The target is a eukaryotic glutathione peroxidase, with the sequence: MSAIAQLVEKTIAENVIAVFSKAYCPFCTRTKSLISTLPVKKEDVAILELDQMSNGSDIQDYLHKKTNQRSVPNVFVKQQHIGGNDDFHAAHSAGKIQKLLE

The starting binder is a nanobody, numbered sequentially along its chain: DVQLVESGGGLVQAGGSLRLSCAASGFTSGKTADYWGRQAPGKGREWVSGILGDGSFTAYASSVKGRFTISRDNAKNTLYLQMNNLKPEDTALYYCARNIFDDDTDDDFVYWGQGTQVTVSS

All structures and outcomes described here come from computation, and none reflects a measured affinity.

The first mutant, p.Phe101Asn in CDR3 of the binder, is predicted to bind more weakly than the starting design, which serves as the initial reference. The substitution trades an aromatic ring for a small polar amide. Neither nanobody can be placed reliably on the target, so no particular contact accounts for the difference. Phe101 is retained.

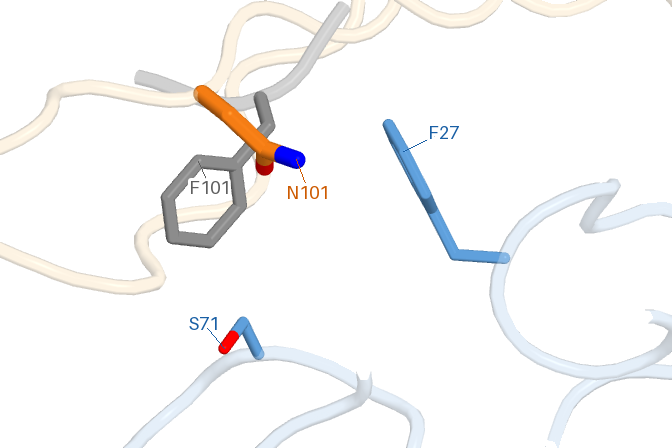
Binder substitution p.Phe101Asn, with the old side chain in gray, the new one in orange, and target Phe27 and Ser71 in blue. Here and below, any dashes link polar atoms that lie close in one sampled model; the text follows the consensus of the predictions, so the two can differ.

With p.Phe57Tyr in CDR2, predicted affinity decreases. Tyrosine keeps the ring and adds a hydroxyl at its tip, but the binding geometry is uncertain with either residue, and the surroundings of that hydroxyl cannot be established. The starting design remains the reference.

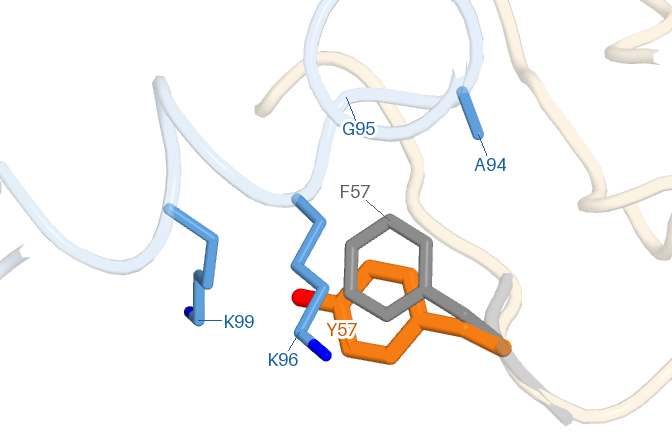
Binder substitution p.Phe57Tyr, with the old binder laid onto the new pose and target Ala94, Gly95, Lys96 and Lys99 drawn.

The CDR2 substitution p.Leu52Ser is computed to be unfavorable. Serine is shorter and more polar than leucine, so the loss of nonpolar surface is a possible cause. Without a dependable pose for either design, the contacts cannot test that idea. Leu52 stays.

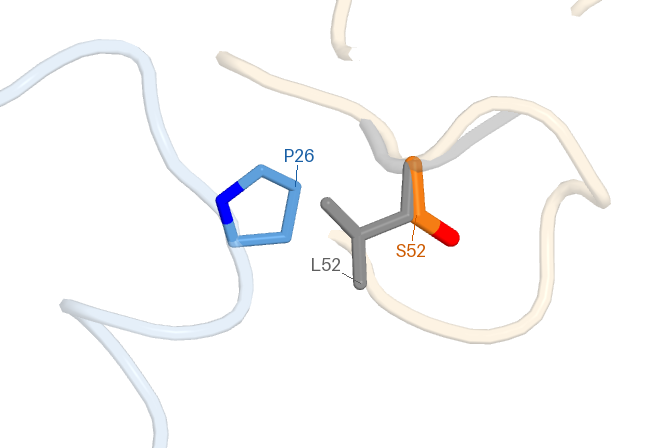
Binder substitution p.Leu52Ser beside target Pro26, with the old binder superimposed on the new pose.

For p.Thr32Tyr in CDR1, predicted affinity increases. The design with Thr32 has no well-defined position on the target, whereas the mutant adopts a pose in which Tyr32 just grazes target Phe27. An aromatic side chain is a reasonable neighbor for a phenylalanine ring, but so light a contact does not fully explain the gain, and an effect on the shape of CDR1 may contribute. The substitution is carried forward, and this mutant becomes the reference.

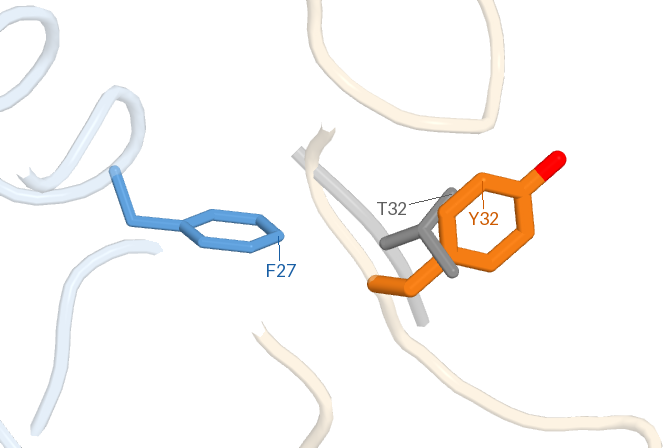
Binder substitution p.Thr32Tyr, shown with target Phe27.

The mutant p.Asp107Asn, in CDR3, is predicted to bind about as tightly as the new reference. Binder Asp107 lies against target Arg70 and forms a salt bridge with it. Asn107 keeps the packing and offers a hydrogen bond in place of the ion pair. Because the two side chains are nearly identical in shape, the result suggests that a compact polar partner for the arginine is sufficient, with or without a negative charge. The reference keeps Asp107.

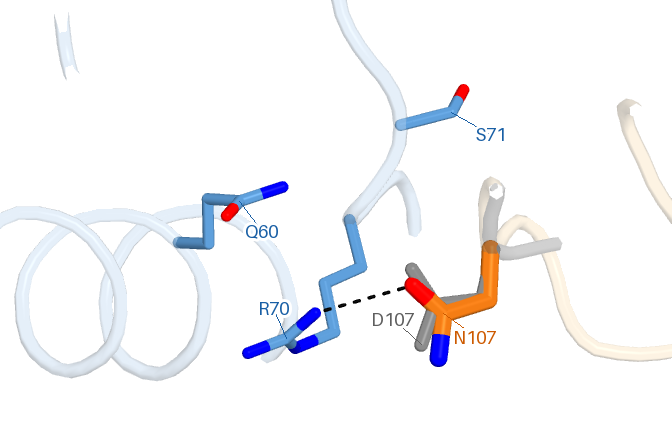
Binder substitution p.Asp107Asn, shown with target Gln60, Arg70 and Ser71.

The modelled interface deteriorates sharply with p.Ala33Leu in CDR1. In the reference, the methyl group of binder Ala33 rests against target Pro26 and Phe27, while the leucine mutant cannot be positioned with confidence. Both side chains are nonpolar, which points to size as the likely problem. Alanine probably lets the loop approach the two target rings more closely than leucine can. The substitution is not kept.

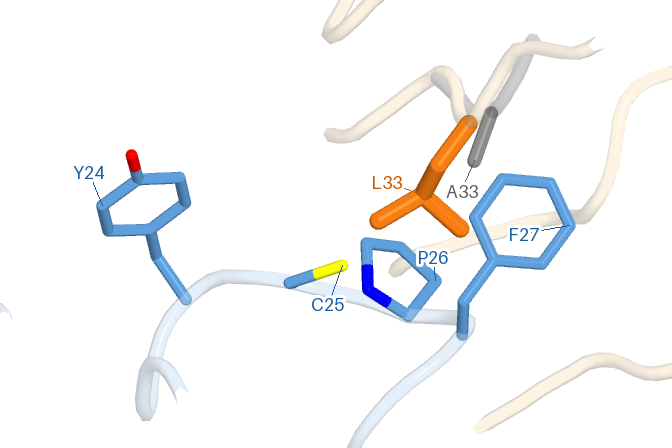
Binder substitution p.Ala33Leu, with the mutant laid onto the reference pose near target Tyr24, Cys25, Pro26 and Phe27.

In CDR3, p.Asp107Trp is predicted to be very harmful. The salt bridge and packing between binder Asp107 and target Arg70 give way to a complex of uncertain geometry. Tryptophan can stack on arginine in other settings, but there is no sign of that benefit here. Since neutral asparagine is tolerated, loss of charge alone is an unlikely explanation, and the bulk or largely nonpolar character of the indole is more plausible. Asp107 remains.

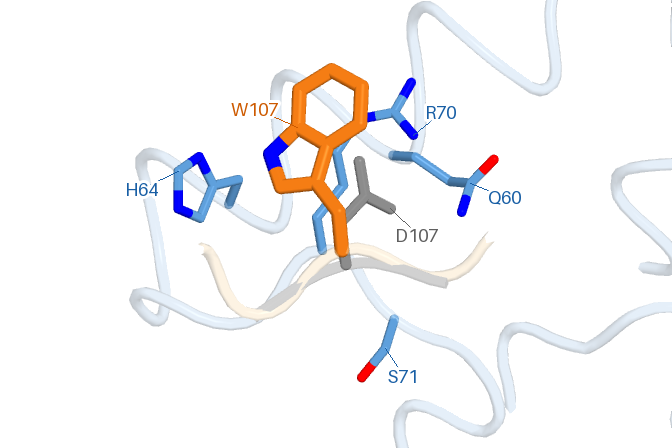
Binder substitution p.Asp107Trp, shown with target Gln60, His64, Arg70 and Ser71.

At the neighboring position, p.Asp106Thr causes a large decrease in predicted affinity. Binder Asp106 sits against target Gln69, and its backbone hydrogen-bonds to the backbone of Arg70 and Ser71 in the same target loop. No reliable pose is obtained with Thr106. Threonine has the same backbone groups, but its branch at the beta carbon shifts the conformations it prefers, which may spoil the fit between the two loops. The reference is unchanged.

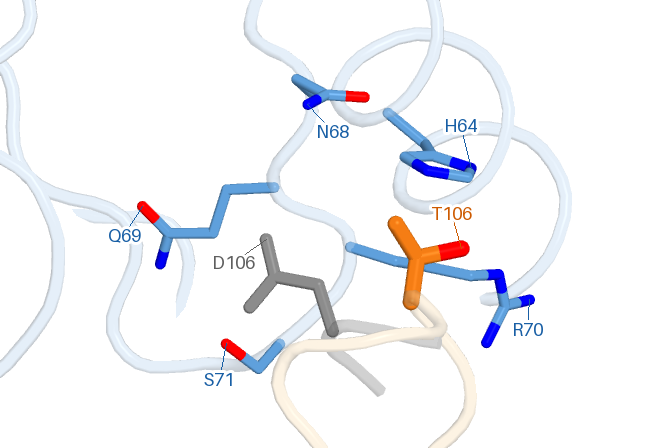
Binder substitution p.Asp106Thr, with the mutant laid onto the reference pose near target His64, Asn68, Gln69, Arg70 and Ser71.

Made again, now alongside Tyr32, p.Phe57Tyr is computed to be strongly unfavorable. In this reference, binder Phe57 lies along a target helix, contacting Thr29, Arg30 and Ser33. With tyrosine, the placement of the nanobody becomes uncertain. The added hydroxyl may crowd the helix or be shielded from water without finding a hydrogen-bond partner. The substitution thus lowers predicted affinity in both backgrounds, and Phe57 is retained.

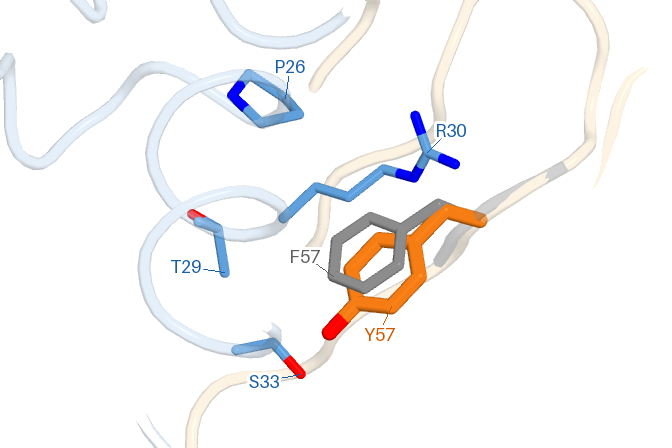
Binder substitution p.Phe57Tyr, with the mutant superimposed on the reference pose beside target Pro26, Thr29, Arg30 and Ser33.

The substitution p.Asp106Leu is predicted to be harmless, though it brings no clear gain. Binder Leu106 only brushes target Asn68, Arg70 and Ser71, without the backbone hydrogen bonds or the packing against target Gln69 seen with aspartate. These sparser contacts do not explain why the mutant holds its level. The comparison with threonine does suggest that shape matters more than charge, since leucine and aspartate both branch at the gamma carbon, farther from the backbone. Asp106 stays in the reference.

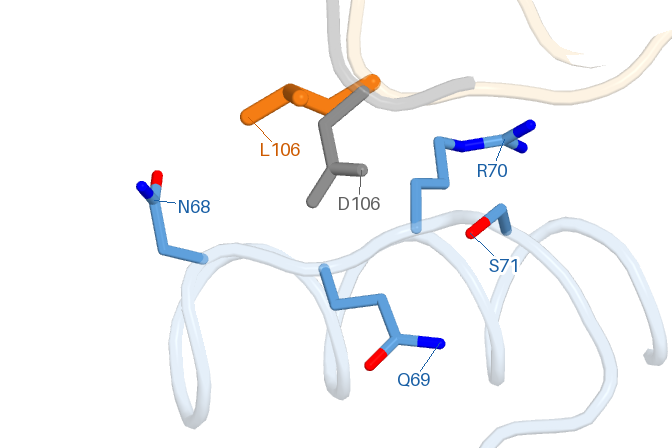
Binder substitution p.Asp106Leu, shown with target Asn68, Gln69, Arg70 and Ser71.

The CDR1 mutant p.Tyr35His is predicted to bind much more weakly. Binder Tyr35 presses against target Tyr24 and Pro26, whereas the histidine mutant has no trustworthy binding mode. Aromatic and proline rings both make good packing partners for tyrosine. Histidine is also aromatic, but it is smaller and more polar, and probably covers this patch less well. Tyr35 is kept.

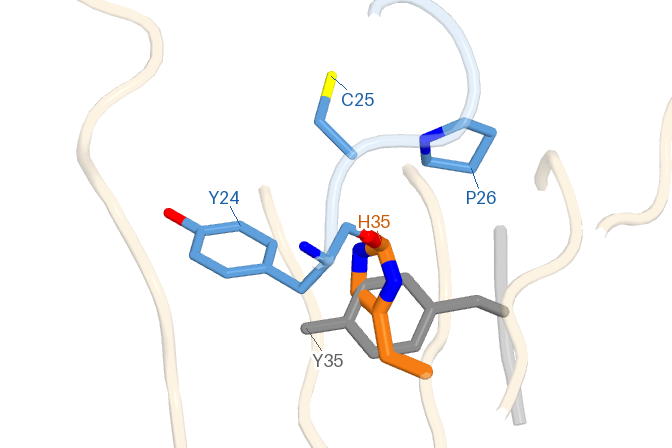
Binder substitution p.Tyr35His, shown with target Tyr24, Cys25 and Pro26.

With p.Phe101Ile in CDR3, the modelled interface improves greatly. Binder Ile101 contacts target Phe27 and Ser71, just as Phe101 does, and the new interactions appear elsewhere in the loop. Binder Asn99 now meets target Cys25, and binder Asp108 gains a hydrogen bond to the backbone of target Val72. A reasonable inference is that the more compact isoleucine preserves nonpolar contact while letting CDR3 settle closer to the target. Smaller size alone may not be enough, given the unfavorable prediction for asparagine in the starting background. The mutant, p.Thr32Tyr/p.Phe101Ile relative to the start, becomes the reference.

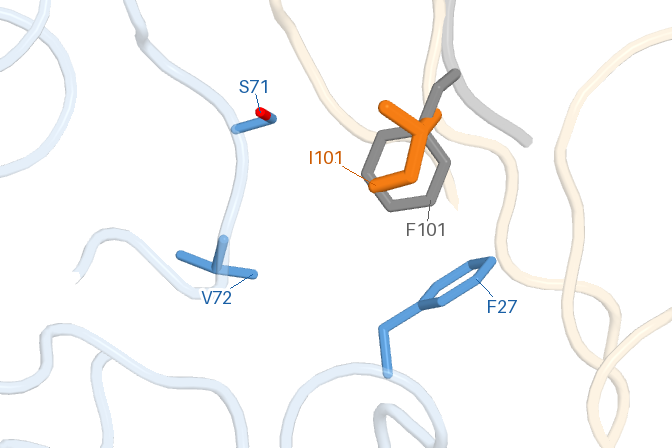
Binder substitution p.Phe101Ile, shown with target Phe27, Ser71 and Val72.

In the same loop, p.Asn99Ile is predicted to be helpful. Binder Asn99 contacts target Cys25, and Ile99 keeps that contact while also reaching target Tyr24. Replacing an amide with a hydrocarbon side chain probably suits these largely nonpolar neighbors, adding packing surface and avoiding the cost of removing a polar group from water. Ile99 joins Tyr32 and Ile101 in the new reference.

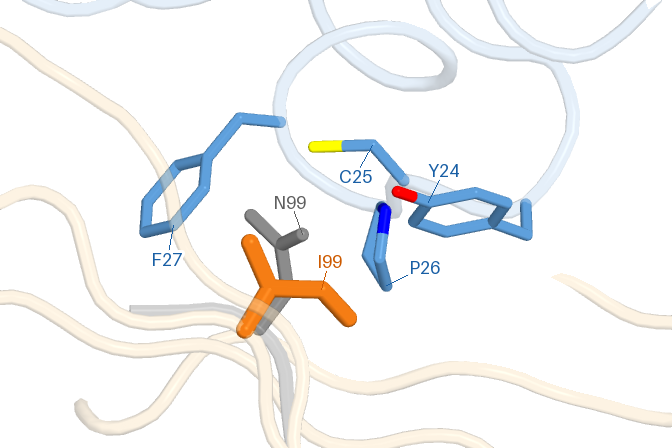
Binder substitution p.Asn99Ile, shown with target Tyr24, Cys25, Pro26 and Phe27.

For p.Asp106Gly, predicted affinity decreases steeply. The backbone hydrogen bonds from binder Asp106 to target Arg70 and Ser71 are reduced to glancing contacts with glycine, and the effect spreads along CDR3. Binder Asp107 no longer packs against target Arg70, while binder Asp108 loses both its packing with target Ser71 and its hydrogen bond to the backbone of target Val72. Glycine probably makes this segment too flexible to hold its neighbors in place. Together with the threonine and leucine mutants, this supports a role for position 106 in setting the loop conformation. Asp106 is retained.

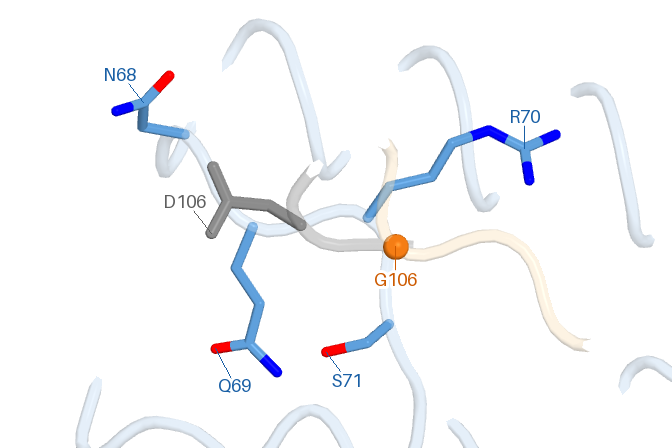
Binder substitution p.Asp106Gly, shown with target Asn68, Gln69, Arg70 and Ser71.

In CDR2, p.Leu52Tyr is computed to be highly unfavorable. Binder Leu52 nestles against target Pro26 and Phe27. Tyr52 keeps both partners, extends to target Arg30 and forms a hydrogen bond with target Asn85, but binder Phe57 loses its contact with target Ser33. The longer side chain may shift CDR2 on the helix, although the contacts alone do not account for the size of the decline. Extra interactions at one residue evidently need not improve the modelled interface as a whole. The reference keeps Leu52.

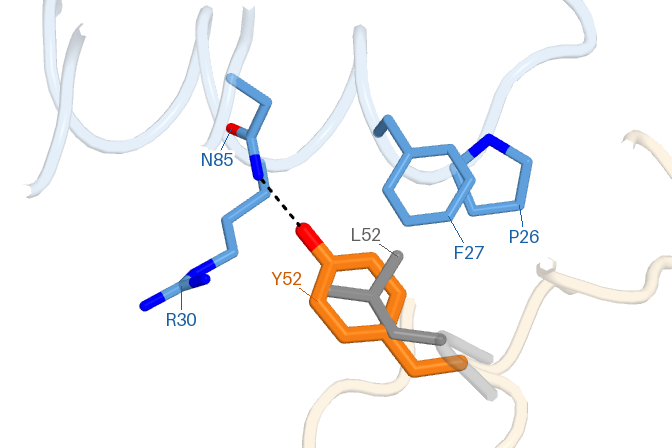
Binder substitution p.Leu52Tyr, shown with target Pro26, Phe27, Arg30 and Asn85.

The mutant p.Phe57Ile is predicted to bind far more weakly than the reference. Binder Phe57 spans target Thr29, Arg30 and Ser33, and with isoleucine the complex is no longer well defined. Isoleucine is hydrophobic, but its short, branched side chain probably cannot cover the helix as a flat ring does. With tyrosine also disfavored, the position appears to need both the shape and the nonpolar tip of phenylalanine. The same exchange is computed to be favorable at position 101, which shows how much its effect depends on the site. Phe57 stays.

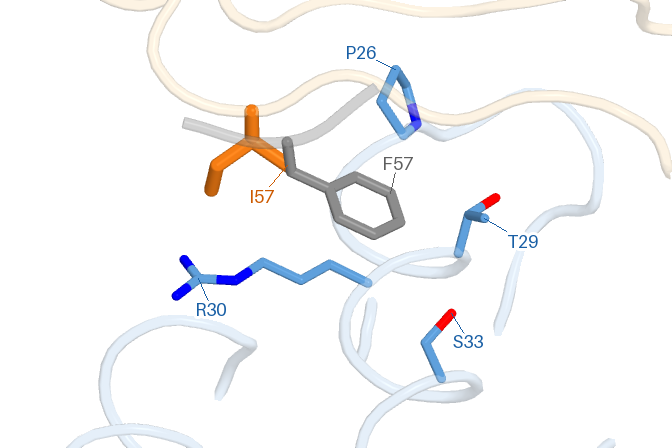
Binder substitution p.Phe57Ile, shown with target Pro26, Thr29, Arg30 and Ser33.

The best design of the series is p.Thr32Tyr/p.Asn99Ile/p.Phe101Ile, which has a confidently modelled interface and is predicted to bind far more tightly than the start. Its sequence is: DVQLVESGGGLVQAGGSLRLSCAASGFTSGKYADYWGRQAPGKGREWVSGILGDGSFTAYASSVKGRFTISRDNAKNTLYLQMNNLKPEDTALYYCARIIIDDDTDDDFVYWGQGTQVTVSS

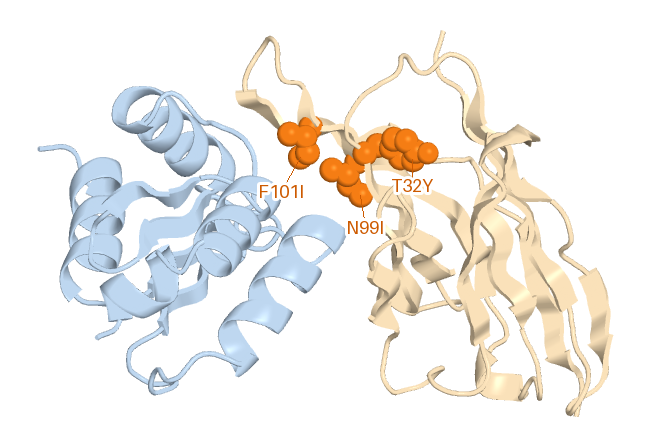
The whole complex, with the target in pale blue, the binder in pale orange, and the side chains of p.Thr32Tyr/p.Asn99Ile/p.Phe101Ile as orange spheres.

Against this target, the predictions favor a closely fitted, mostly nonpolar surface over the stretch from target Tyr24 to Phe27. Binder Ala33 and Leu52 cover target Pro26 and Phe27, and binder Tyr35 covers target Tyr24 and Pro26. In CDR3, compact hydrophobic side chains are preferred, with Ile99 against target Tyr24 and Cys25 and Ile101 against target Phe27 and Ser71. Binder Val110 and framework Trp47 also contact target Tyr24, the tryptophan adding a hydrogen bond to its backbone, though neither position is varied here. Binder Phe57 extends the interface along the helix bearing target Thr29, Arg30 and Ser33. Tyrosine is favored over threonine at binder position 32, perhaps indirectly, since it is not among the main contacts of the final complex.

The polar part of the modelled interface rests mainly on binder positions 106 to 108. Asp106 pairs its backbone with that of target Arg70 and Ser71, and leucine is tolerated in its place. Position 107 suits a small polar partner for target Arg70, either aspartate or asparagine. Binder Asp108 forms a salt bridge with target Lys22, lies against target Ser71, and hydrogen-bonds to target Gln60 and the backbone of Val72. In CDR1, binder Lys31 contacts target Phe27 and forms a salt bridge with target Asp86. The case for Asp108 and Lys31 rests on their modelled contacts alone.

The predictions disfavor extra bulk at binder positions 33, 52 and 107, smaller and more polar residues at 35, 52 and 101, glycine or threonine at 106, and tyrosine or isoleucine at 57. They favor a binder whose nonpolar side chains match the space around the target's rings and whose CDR3 holds its shape against the target loop from Gln69 to Val72.